The surface that this nanobody covers on FliT, a flagellar protein of Aneurinibacillus aneurinilyticus, is helical, with hydrophobic side chains set among lysines, an arginine and several acidic residues. Both the structures and the effects on binding described here are computed, not measured. Residues are numbered sequentially along each chain, without an antibody numbering scheme, and every change is made in the binder.

Target sequence: MNDHVDKKQLLLSMKEETSAQLHAVHAENVDEFLHRVEKCERITKLIDQLDSMGNKSEPAEEKEIKHIIKDILELREQITPLLEPLREKLRQRSVIERKQTIIHQGYGEEDTYHPSIFFDKKN

Starting nanobody: QVQLVESGGGLVQPGGSLRLSCAASGIDFDISSAGWYRQAPGKQRELVARSRPSGRLIYADSVKGRFTISRDNDKSTVYLQMNSLKPEDTAVYYCNILYPRGSYMHFEYSWGQGTQVTVSS

Backbone model:
């Protein structure tokens, strides 16, 4: 058993990384934002692994876990309305990459990838 | 699967009142952020009010003092009490809920179908 990695600690790390996302969005720093999103995805996979093992938290720890989850949700709600400037920067970067790809296809070959990085899409 | 059932819209005279309800199922409502947006014809959808799970309430400036958002976690329902209604409040009102899915690390917005509020003499 890893004594330094449990669900509560993973969620606290998730909160820290989500706070860093908010800071990156305020700074309009696309690369930092993407970096922090990737960290959150890795933490999510670790939490999913712990949950699949069937371990049960004590009632008091479950209450703390819910508190952390509420904090993360409120951070994401603050981030979401600030994403448009970052989306615009990404659209401009993708346009530049497409123009370079068109030139390269005429004089060379390169694989182009344009991933979605924004996961709250109902608006 | 998540379902949102909105009710309480209708036609009302200026100065009147309406209460909107949005009942949610398929989610852990007590850790969800819930609120109301509205969209008038030809206009962009705008936030009206939001109830965060922390208890913090957010209101648009145009509705402060007239509208009150509340929630009942036991019934998984968010309410919007609309008083002193004006013709400018005429719009389709949408319930919106931000909630965790799966391991609580994937968050998703869901929207209601909308309920019409018409303020006309």
């Amino acid at each position: 058993m890893n004594d330094h990695v449990d669900k509560k600690q993973l969620l606290l790390s998730m909160k820290e990384e989500t706070s860093a996302q908010l800071h990156a969005v305020h700074a309009e720093n696309v690369d930092e934002f993407l970096h922090r999103v990737e960290k959150c995805e890795r933490i999510t996979k670790l939490i999913d692994q712990l949950d699949s093992m069937g371990n049960k938290s004590e009632p008091a720890e479950e209450k703390e876990i819910k508190h952390i989850i509420k904090d993360i949700l409120e951070l994401r709600e603050q981030i979401t309305p600030l994403l448009e400037p970052l989306r615009e920067k990404l659209r401009q970067r993708s346009v530049i990459e497409r123009k370079q790809t068109i030139i390269h296809q005429g004089y060379g070959e390169e694989d182009t990838y344009h991933p979605s990085i924004f996961f709250d899409k109902k608006n | 699967q998540v379902q949102l059932v909105e009710s309480g819209g209708g036609l009302v005279q200026p100065g009147g009142s309406l209460r909107l309800s949005c009942a949610a199922s398929g989610i852990d409502f007590d850790i969800s952020s819930a609120g109301w947006y509205r969209q008038a014809p030809g206009k962009q959808r705008e936030l009206v009010a939001r109830s965060r799970p922390s208890g913090r309430l957010i209101y648009a400036d145009s509705v402060k003092g007239r509208f009150t958002i509340s929630r009942d976690n036991d019934k998984s329902t968010v309410y919007l009490q609309m008083n002193s209604l004006k013709p400018e409040d005429t719009a389709v009102y949408y319930c919106n809920i931000l909630y965790p899915r799966g391991s609580y690390m994937h968050f998703e917005y869901s929207w209601g179908q909308g309920t019409q509020v018409t303020v006309s003499s």

## Step 1: Pro100

With leucine in place of Pro100, predicted binding is far worse than that of the starting design. This CDR3 proline only grazes the target's Leu73, yet the variant cannot be placed reliably on the target. Proline's rigid backbone may help to shape the loop.

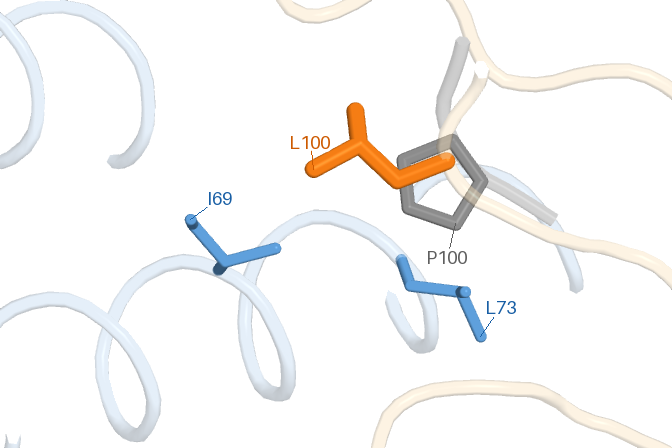
Leucine in place of Pro100 near Ile69 and Leu73, with the old side chain gray, the new one orange and target residues blue. In every panel, a dashed line is a polar contact in that particular model; the text counts only contacts that most of the models share.

## Step 2: Phe107

The binder receives isoleucine in place of Phe107, and a large impairment of binding is predicted. The CDR3 ring lies against the target's Ile72, Leu73 and Arg76, whereas the variant finds no dependable position. A shorter, branched side chain probably cannot cover that patch.

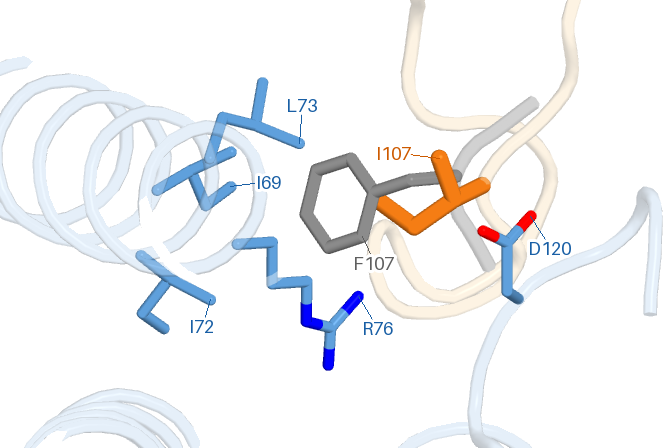
Isoleucine in place of Phe107, with target Ile72, Leu73 and Arg76.

## Step 3: Phe107

With tryptophan in place of Phe107, the modelled hold on the target loosens greatly. No credible complex emerges. Aromatic character alone is apparently insufficient, and the double ring may be too large for the site.

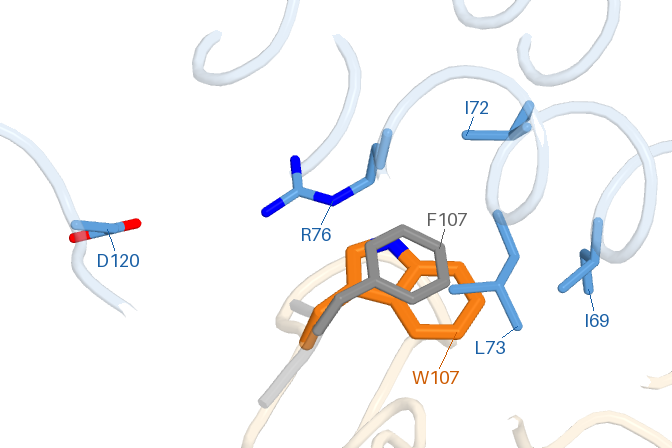
Tryptophan in place of Phe107, with target Ile72, Leu73 and Arg76.

## Step 4: Ser33

Predicted binding with alanine in place of Ser33 is better than that of the starting design. The CDR1 serine hydrogen-bonds to the target's Glu77; alanine rests against it instead, and the binder shifts. Binder Arg52 trades its salt bridge with Glu77 for packing, Ser54 settles against the target's Glu74, and Met105 leaves the target's Ile47. A small nonpolar group may allow a closer fit here. Ala33 is carried forward.

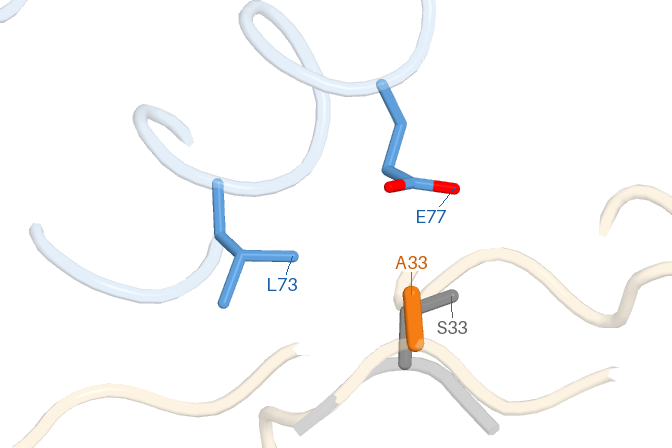
Alanine in place of Ser33, with target Leu73 and Glu77.

## Step 5: Phe107

The best design so far receives arginine in place of Phe107, and the computed result is severe impairment. Its placement becomes uncertain. A positive charge is presumably ill suited to a hydrophobic patch bordered by the target's own Arg76.

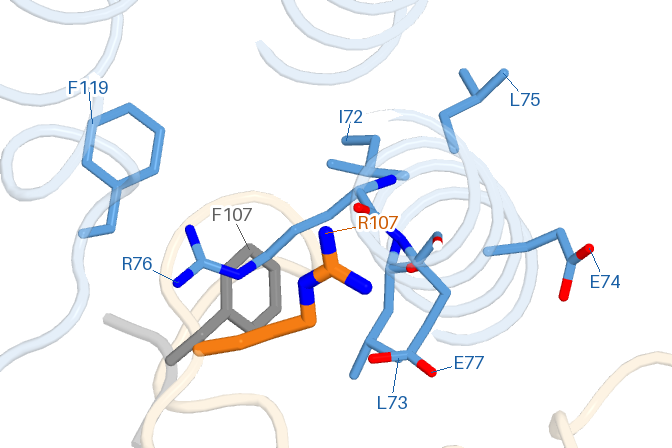
Arginine in place of Phe107, laid onto the earlier design's pose, with target Ile72, Leu73 and Arg76.

## Step 6: Ser54

With leucine in place of Ser54, the predicted hold is essentially unchanged. This CDR2 position loses its side-chain hydrogen bond to the target's Glu74 but keeps the backbone bond and the packing. Leucine also reaches the target's Lys70, which gains a salt bridge with binder Asp30. Gains and losses seem to balance, and serine stays.

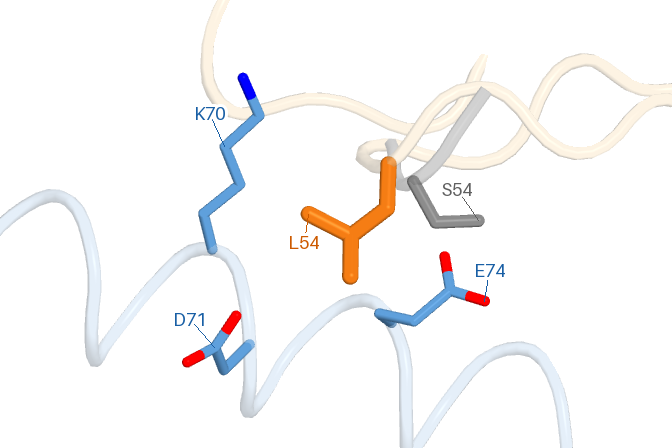
Leucine in place of Ser54, with target Lys70 and Glu74.

## Step 7: Pro53

Binding with tyrosine in place of Pro53 is predicted to be far worse than that of the best design so far. The CDR2 proline nestles against the target's Lys70, Leu73 and Glu74. Tyrosine yields no trustworthy arrangement, perhaps for lack of room.

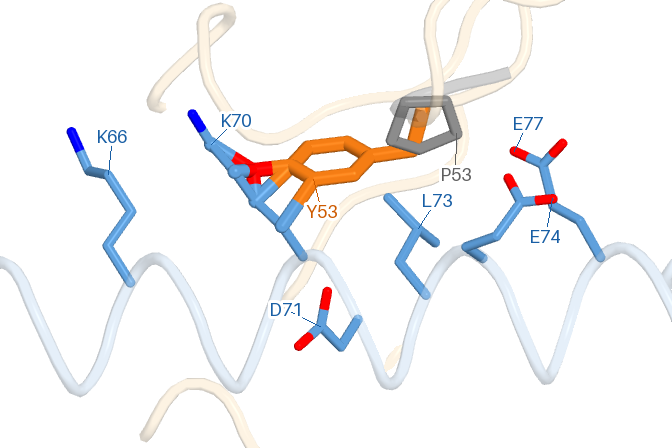
Tyrosine in place of Pro53, with target Lys70, Leu73 and Glu74.

## Step 8: Phe107

The binder takes leucine in place of Phe107, and impairment is predicted, though less than with the earlier replacements. Leucine keeps the target's Leu73 and Arg76 but loses Ile72, while the binder shifts and its Met105 regains the target's Ile47. Leucine appears to be only a partial substitute for the ring.

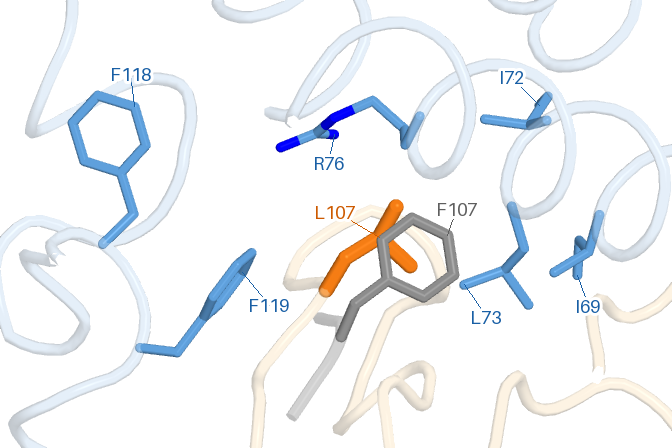
Leucine in place of Phe107, with target Ile72, Leu73 and Arg76.

## Step 9: Met105

With valine in place of Met105, the modelled hold tightens. The CDR3 methionine stretches to the target's Leu11, Met14, Thr44 and Ile72; valine gives these up and sits on Ile47. Elsewhere, binder Phe107 reaches the target's Ile69, Ser103 hydrogen-bonds through its backbone to the target's Lys7, and Arg52 bonds to the backbone of the target's Glu77. The compact side chain may let its neighbours seat better. Val105 joins Ala33 in the best design so far.

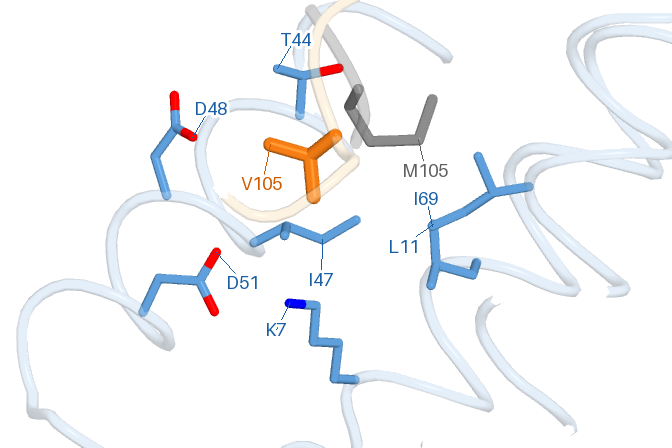
Valine in place of Met105, with target Lys7, Leu11, Thr44 and Ile47.

## Step 10: Arg52

Predicted binding with tyrosine in place of Arg52 falls far below that of the best design so far. The CDR2 arginine lies along the target's Glu74, Glu77 and Gln78 and bonds to the Glu77 backbone. The variant has no convincing placement, suggesting that this acidic stretch prefers a flexible, positive partner.

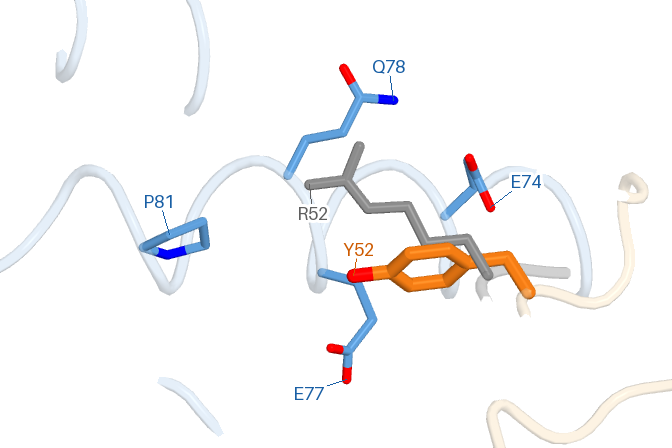
Tyrosine in place of Arg52, with target Glu74, Glu77 and Gln78.

## Step 11: Phe107

The binder receives valine in place of Phe107, and a large predicted impairment follows. Of the target's Ile69, Ile72, Leu73 and Arg76, valine retains only Leu73, which binder Pro100 now also meets. Binder Arg52 exchanges its bond to the target's Glu77 backbone for a salt bridge with Glu74. Valine seems too short to span the patch.

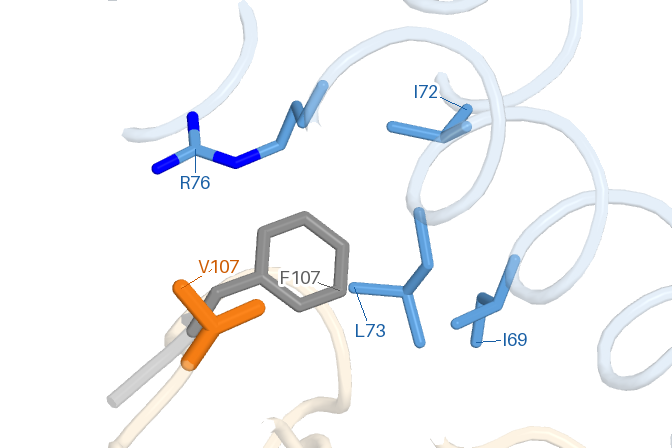
Valine in place of Phe107, with target Ile69, Ile72, Leu73 and Arg76.

## Step 12: Pro53

With phenylalanine in place of Pro53, the computed hold loosens sharply. As with tyrosine, no reliable complex forms in the prediction, which points to bulk or the loss of proline's rigidity rather than to tyrosine's hydroxyl.

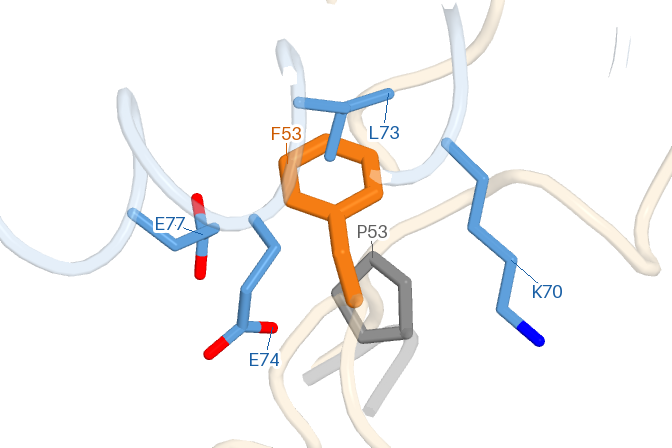
Phenylalanine in place of Pro53, laid onto the earlier design's pose, with target Lys70, Leu73 and Glu74.

## Step 13: Phe107

With arginine in place of Phe107, now alongside Val105, predicted binding is far worse than that of the best design so far. The binder again lacks a settled position, so the altered loop seems no more tolerant of charge here.

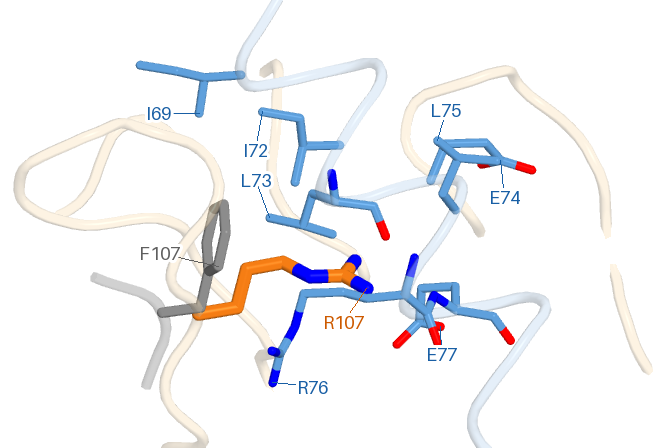
Arginine in place of Phe107, laid onto the earlier design's pose, with target Ile69, Ile72, Leu73 and Arg76.

## Step 14: Tyr109

The binder takes phenylalanine in place of Tyr109, and the prediction is impaired binding. The CDR3 tyrosine merely brushes the target's Glu77 and Thr80, and phenylalanine makes no lasting contact. Binder Ser103 also loses its bond to the target's Lys7. These contacts do not readily explain why the hydroxyl matters.

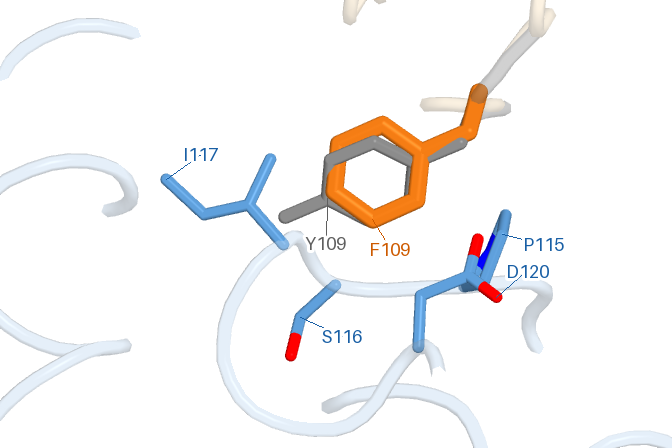
Phenylalanine in place of Tyr109, with the old binder laid onto the new pose and target Pro115, Ser116, Ile117 and Asp120 drawn.

## Step 15: Pro53

With leucine in place of Pro53, the predicted hold loosens greatly. Leucine keeps the target's Lys70 and Leu73 but loses Glu74. Binder Arg52 forms a salt bridge with Glu74, giving up the target's Gln78 and Glu77 backbone. Even without an aromatic ring, a larger residue appears to unseat CDR2.

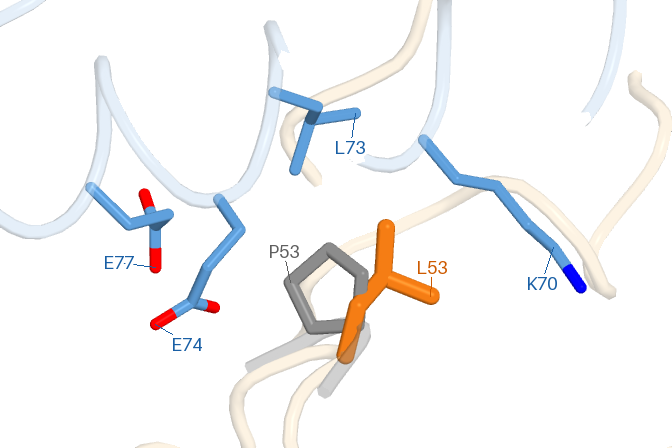
Leucine in place of Pro53, with target Lys70, Leu73, Glu74 and Glu77.

## Step 16: His106

Modelled binding with isoleucine in place of His106 is far worse than that of the best design so far. The CDR3 histidine rests on the target's Asp48 and hydrogen-bonds to it. Isoleucine only skims Thr44 and Asp48, probably depriving the carboxylate of a polar partner.

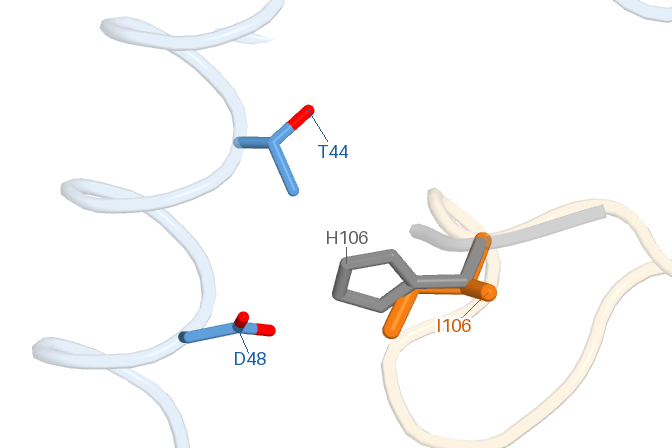
Isoleucine in place of His106, with the old binder laid onto the new pose and target Thr44 and Asp48 drawn.

## Step 17: Asp30

The binder receives tyrosine in place of Asp30, and a large impairment is predicted. The CDR1 aspartate forms a salt bridge with the target's Lys66; tyrosine instead lies against Lys70 and hydrogen-bonds to it. Binder Arg52 again swaps the target's Glu77 backbone for a salt bridge with Glu74. Neutral contacts apparently cannot replace the charge pair at Lys66.

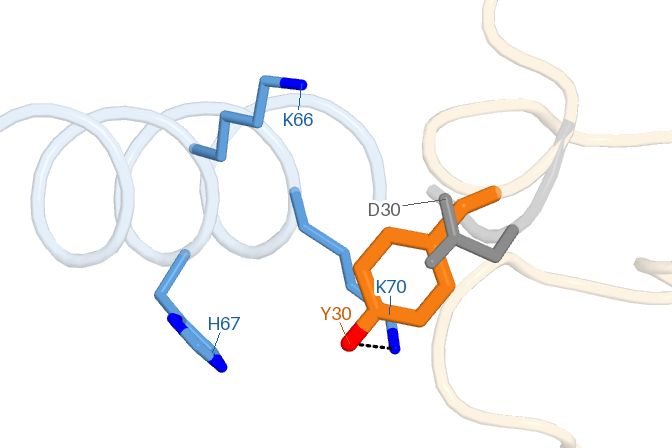
Tyrosine in place of Asp30, with target Lys66 and Lys70.

## The resulting design

The best design overall carries alanine in place of Ser33 and valine in place of Met105. It is predicted to bind far better than the starting nanobody, with moderate confidence in the modelled interface.

Its sequence: QVQLVESGGGLVQPGGSLRLSCAASGIDFDISAAGWYRQAPGKQRELVARSRPSGRLIYADSVKGRFTISRDNDKSTVYLQMNSLKPEDTAVYYCNILYPRGSYVHFEYSWGQGTQVTVSS

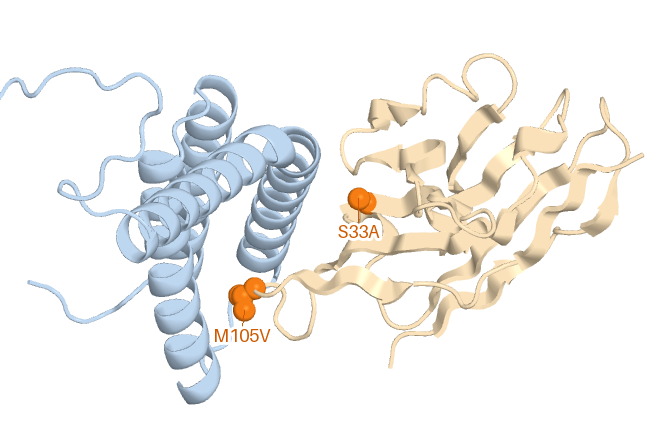
The whole complex, with the target pale blue, the binder pale orange and the changed side chains, Ala33 and Val105, as orange spheres.

## What the target asks of a binder

The predictions favor binder Phe107 across the target's Ile69, Ile72, Leu73 and Arg76, with compact Pro53 on the same helix. Around this core they favor complementary polar groups: Asp30 for the target's Lys66, Arg52 along Glu74 to Gln78, and His106 for Asp48. Binder Asp28 and Arg50 also form salt bridges, with the target's Lys66 and Glu77 respectively, but neither is tested.

Small nonpolar side chains are preferred at binder positions 33 and 105, against the target's Glu77 and Ile47, while position 54 accepts serine or leucine. The predictions argue against aliphatic, larger or charged replacements for Phe107, bulk at position 53, and trading the polar partners at 30, 52 and 106 for hydrophobic or aromatic ones. They also favor keeping Pro100 and Tyr109, although both touch the target only lightly.